Nanobody replacements at a tyrosine-bearing site on RimP

A tyrosine on a helix, with acidic loops nearby, marks this site on ribosome maturation factor RimP from Cyclonatronum. All the structures and binding effects described here were computed, and none was measured.

Target sequence: MLQKDSQLDEIRSLITRNLTREDVFLVDLELKSSSGAPSLSVYIESDSGGIKLDDCALISRQVQTVIEAHEVLGDRFTLNVSSPGLDRPLKLQRQYYLNIGRKARVKHQAETEKGPEVVVTEGQLKQVDDDHIILQMQKKEAVIRFGHIIETKIIPSF

Starting nanobody: QVQLQESGGGLVQPGGSLRLSCAASGSAISKYNMGWYRQPPGKQREWVATIFPDGDIRYADSVKGRFAISRDNAKNTVYLQMNDLKPEDTAVYYCNAYRAGAASWGQGTQVTVSS

Numbering is sequential along each chain and follows no antibody scheme. The tyrosine, target Y97, lay against Y98 of the binder's CDR3, while binder R99 formed a salt bridge with target E22. The binder's CDR2 supplied R58, hydrogen-bonded to the backbone of target L98 and I100, and its framework supplied W47, resting on target I100, G101 and K126. Each mutant was made from, and compared with, the best binder so far, called the reference.

Following Y59→H/Y98→V/R99→F, the binder was predicted to bind more strongly. In CDR3, F99 gave up the salt bridge and lay against target E22, D23 and D47, while the smaller V98 still reached target Y97. Binder K31 now paired with target E22, and binder T50 met target I100. The hydrogen bond from CDR2 position 59 to target Q124 disappeared, as did packing between binder E46 and target K126. The ring may have covered the acidic loops while lysine took over the charge pairing, but no replacement was tested alone. This mutant became the reference.

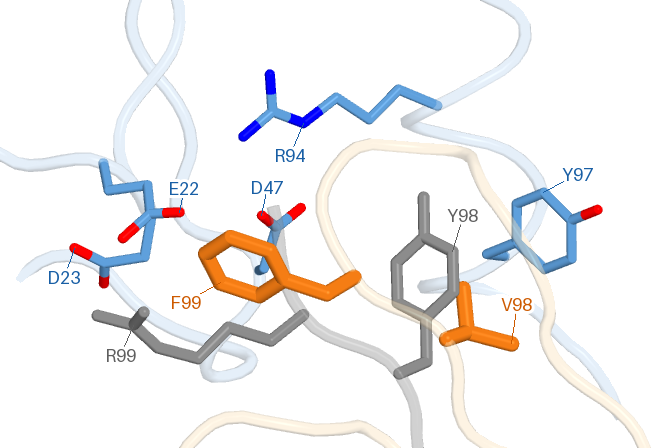
R99→F and Y98→V, with old side chains gray, new ones orange, and target E22, D23, D47, R94 and Y97 blue. Here and below, any dashes link polar atoms that lie close in one sampled model; the text counts only contacts that most of the models share.

The affinity of N33→I/A100→G was estimated to be close to that of the reference. In CDR1, I33 settled against target Y97, which the asparagine had only grazed, but binder T50 lost contact with target I100. In CDR3, G100 kept the backbone hydrogen bond to target D47, which needs no side chain. Gain and loss may have cancelled, and the reference stood.

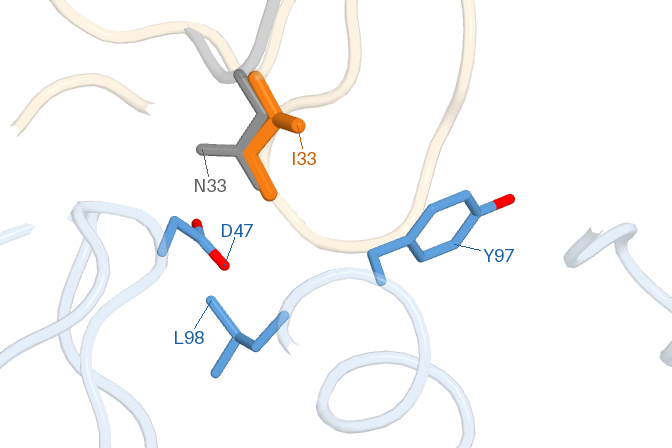
N33→I beside target D47, Y97 and L98.

For R58→G/F99→L/G101→S, predicted binding went sharply downward. The mutant could not be placed reliably on the target, so only the old contacts offered clues. Glycine removed the side chain that had bonded to the backbone of target L98 and I100, a plausible cost. Leucine also replaced the ring on the acidic loops, and serine added bulk near target Q93, R94 and Y97.

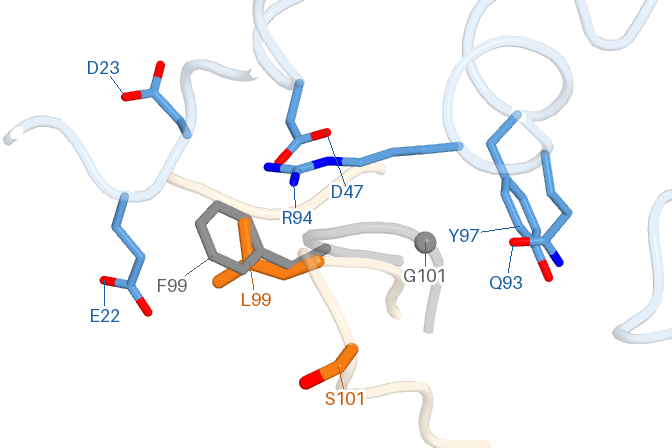
G101→S and F99→L laid onto the earlier pose, with target E22, D23, D47, Q93, R94 and Y97.

After K31→I/F99→Y, the binder was expected to bind far more weakly, and its position became uncertain. Isoleucine in CDR1 could not replace the salt bridge to target E22, and the tyrosine hydroxyl may have fitted poorly where F99 had met the acidic loops.

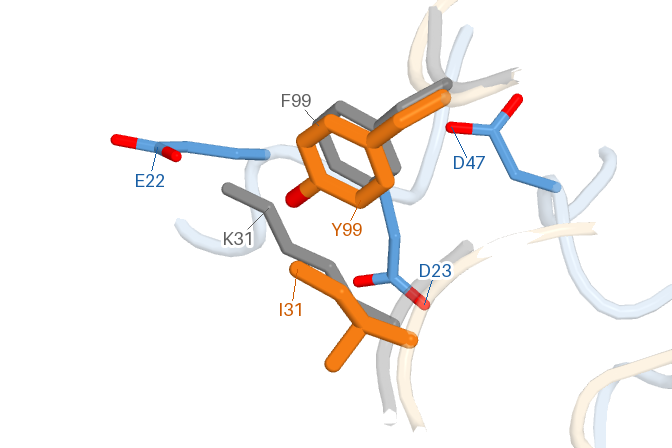
F99→Y and K31→I beside target E22, D23 and D47.

The estimated affinity of T50→A/A103→S was far below that of the reference, with no dependable model of the complex. Alanine shortened the CDR2 side chain that had touched target I100, and serine added a hydroxyl where CDR3 skimmed target Y97. These modest contacts did not readily explain so large a loss.

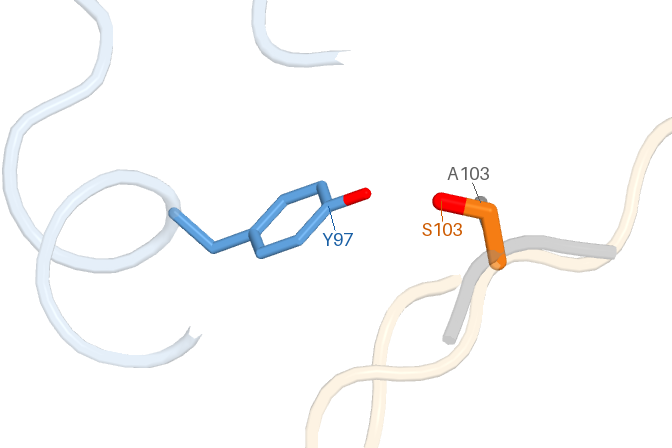
A103→S beside target Y97.

With N33→Y/T50→V/P53→Q, modelled binding fell steeply and no clear binding mode emerged. Tyrosine may have been too large for the space beside target D47, Y97 and L98. Valine also removed a hydroxyl near target I100, and glutamine replaced the rigid CDR2 proline that had rested on target S48.

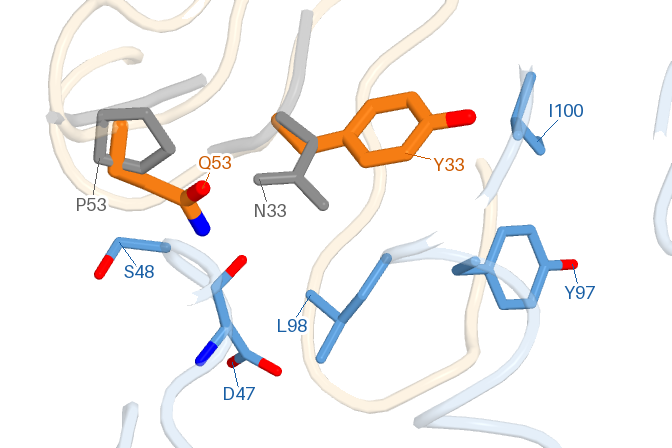
N33→Y and P53→Q with target D47, S48, Y97, L98 and I100.

Following T50→G/F52→W, the binder was predicted to bind much more weakly, in no settled orientation. In CDR2, T50 had contacted target I100, and F52 target L98. Removing one side chain and enlarging the other probably spoiled the fit to this hydrophobic patch.

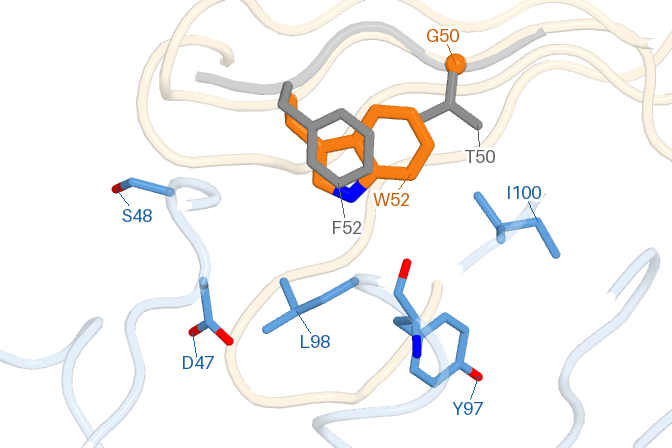
F52→W and T50→G laid onto the earlier pose, with target D47, S48, Y97, L98 and I100.

The affinity of N33→Q/H59→Y was estimated to be higher than that of the reference. Q33, a methylene longer than asparagine, turned a glancing approach into packing against target Y97 and a hydrogen bond to its backbone. The restored Y59, like the histidine, made no lasting target contact. The contacts therefore pointed to Q33, although an indirect contribution from Y59 remained possible. Both were carried into the new reference.

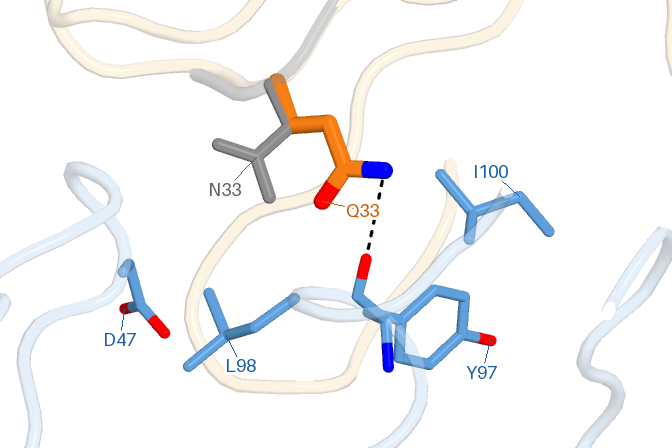
N33→Q beside target D47, Y97, L98 and I100.

For F52→Y/F99→R/A103→F, the predicted direction was steeply downward, and the complex could not be modelled with confidence. A hydroxyl was added to the ring that had lain on target L98 and I100, and a bulky group appeared near target Y97. Restoring R99 also removed the phenyl ring from the acidic loops, and any of these changes could have been responsible.

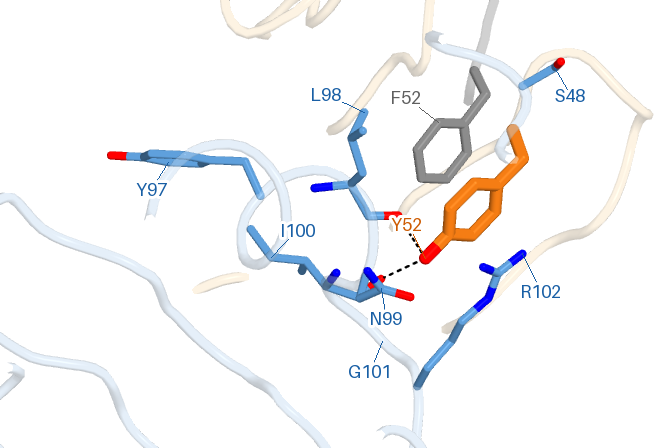
F52→Y with target S48 and the stretch from Y97 to R102.

After F52→Y/R58→N/A100→G, computed binding was far weaker, despite new polar contacts. Y52 hydrogen-bonded to the backbone of target Y97, L98 and I100, and binder D56 paired with target R102, while G100 still held target D47. However, the shorter N58 kept the bond to target I100 but lost that to L98, and binder positions 50 and 52 both lost their packing against target I100. Hydrogen bonds must repay the cost of displacing water, so the new ones may not have compensated.

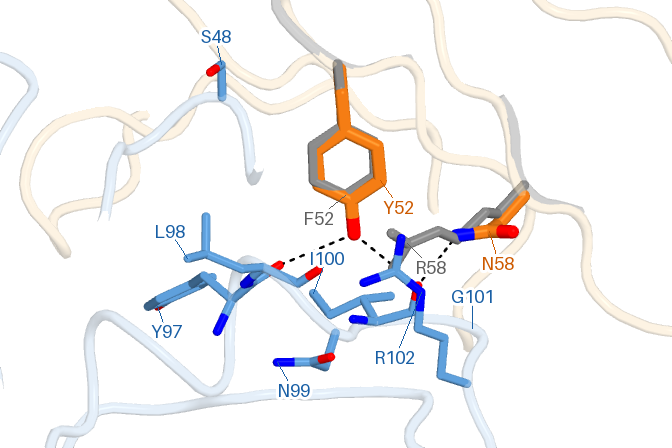
F52→Y and R58→N with target S48 and the stretch from Y97 to R102.

The P53→G/F99→N/A100→Q mutant had a much lower estimated affinity than the reference. G53 made a main-chain hydrogen bond with target S48, and Q100 reached target R94 and the backbone of E22. But N99 only brushed target D47, and binder K31 lost its salt bridge to target E22. Uncovering the acidic loops, perhaps together with a looser CDR2, seemed to outweigh the additions.

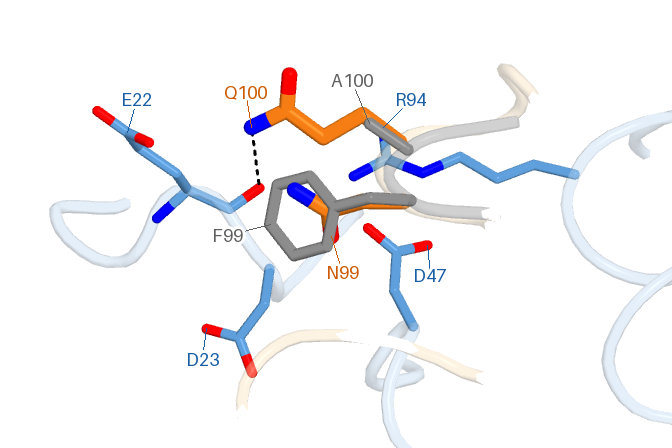
A100→Q and F99→N beside target E22, D23, D47 and R94.

With K31→R/V98→I, predicted binding moved downward. R31 switched the salt bridge from target E22 to D23, I98 stayed on target Y97, and binder F99 lost contact with target D47. Both replacements were conservative but larger, which suggested little room for adjustment around F99.

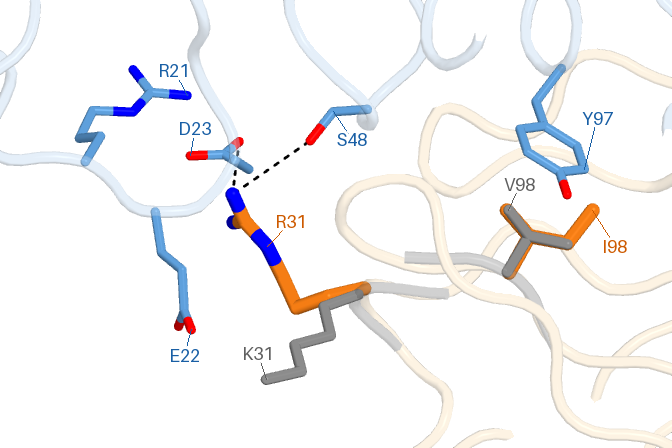
K31→R and V98→I with target R21, E22, D23, S48 and Y97.

Following F52→N/G101→L, the binder was expected to bind far more weakly and had no trustworthy placement. Asparagine took the aromatic cover from target L98 and I100, while leucine may have crowded the target helix at Q93, R94 and Y97.

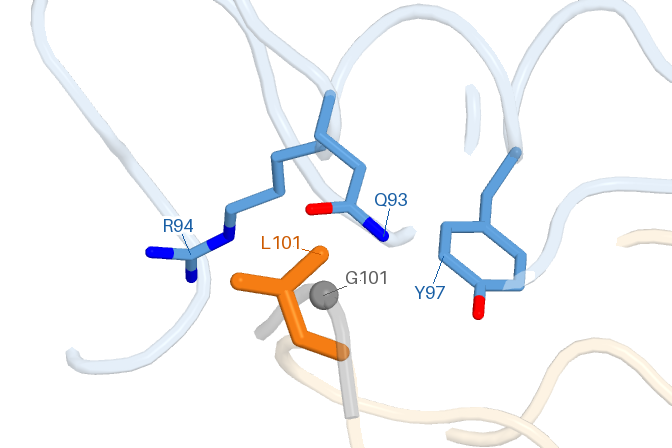
G101→L beside target Q93, R94 and Y97.

The affinity of D54→S/Y59→Q/F99→D was estimated to be far below that of the reference, and its geometry was unresolved. The likeliest cause was D99, a negative charge facing target E22, D23 and D47. Binder D54 had bonded to target S48 through its backbone and Y59 had lacked a stable contact, although neither replacement could be ruled out.

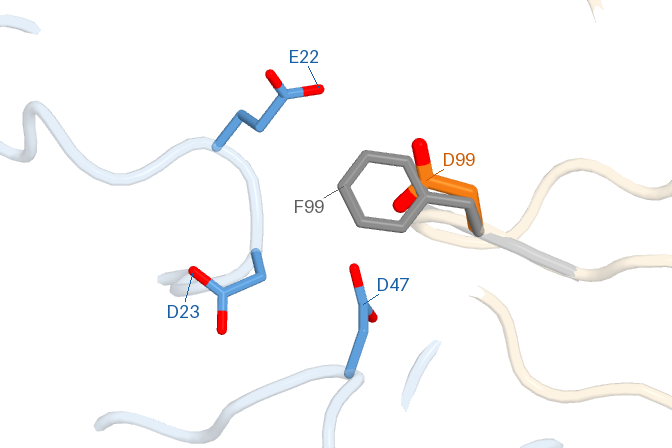
F99→D laid onto the earlier pose, with target E22, D23 and D47.

For T50→R/D54→E/G101→M, computed binding dropped sharply, leaving no credible arrangement to inspect. Arginine brought a long, charged side chain to a position facing hydrophobic target I100, and methionine brought bulk near the target helix. Either could have disrupted the fit, and the effect of glutamate near target S48 could not be separated from theirs.

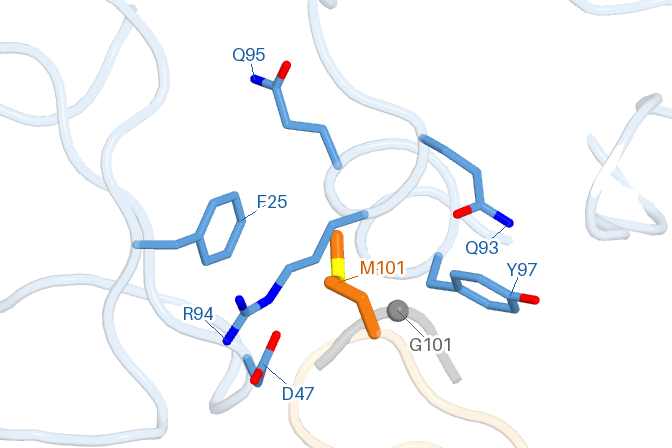
G101→M laid onto the earlier pose, with target F25, D47, Q93, R94, Q95 and Y97.

Following D54→Q/D56→E/A103→P, the binder was predicted to bind more strongly. In CDR2, Q54 exchanged a main-chain bond with target S48 for packing against that residue and a hydrogen bond to the backbone of target G50. E56 formed a salt bridge with target R102, where the shorter aspartate had made no persistent contact. P103, like alanine, only skimmed target Y97. Longer reach in CDR2 was a plausible explanation, though proline may also have stiffened CDR3. All three replacements were kept.

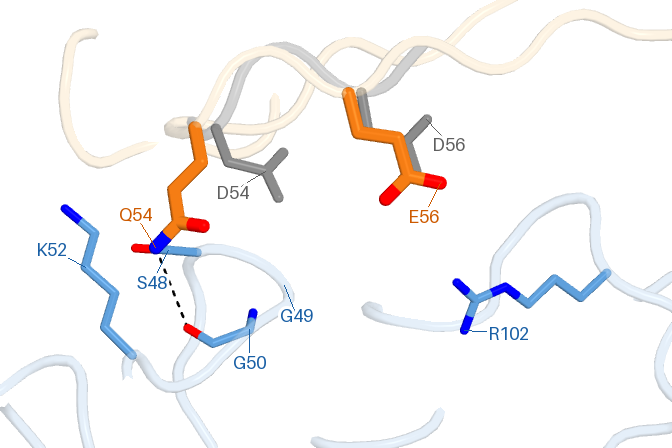
D54→Q and D56→E with target S48, G49, G50, K52 and R102.

This last mutant was the best overall, combining N33→Q/D54→Q/D56→E/Y98→V/R99→F/A103→P. It was predicted to bind far more strongly than the starting nanobody, with moderate confidence in the modelled interface.

Final nanobody: QVQLQESGGGLVQPGGSLRLSCAASGSAISKYQMGWYRQPPGKQREWVATIFPQGEIRYADSVKGRFAISRDNAKNTVYLQMNDLKPEDTAVYYCNAVFAGAPSWGQGTQVTVSS

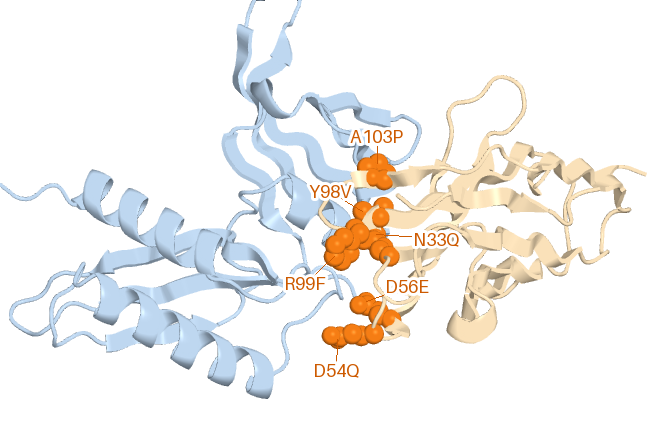
The whole final complex, with the target pale blue, the binder pale orange and side chains that differ from the start as orange spheres.

The predictions favored a binder that met target Y97 with a compact hydrophobic V98 and a Q33 long enough to reach its backbone. Target L98 and I100 were best covered by binder W47, T50 and F52, with R58 bonding to their main chain and an acidic E56 pairing with target R102. At the target's acidic loops, the preferred arrangement was a phenyl ring at binder position 99, K31 paired with target E22, and the A100 backbone bonded to target D47. Binder P53 and a neutral, polar Q54 suited the target loop at S48 and G50.

The predictions disfavored mutants that replaced binder F99, altered T50 or F52, shortened R58, changed K31 or put a side chain on G101, although each of these changes came with others. Extra hydrogen bonds did not rescue mutants that gave up existing packing.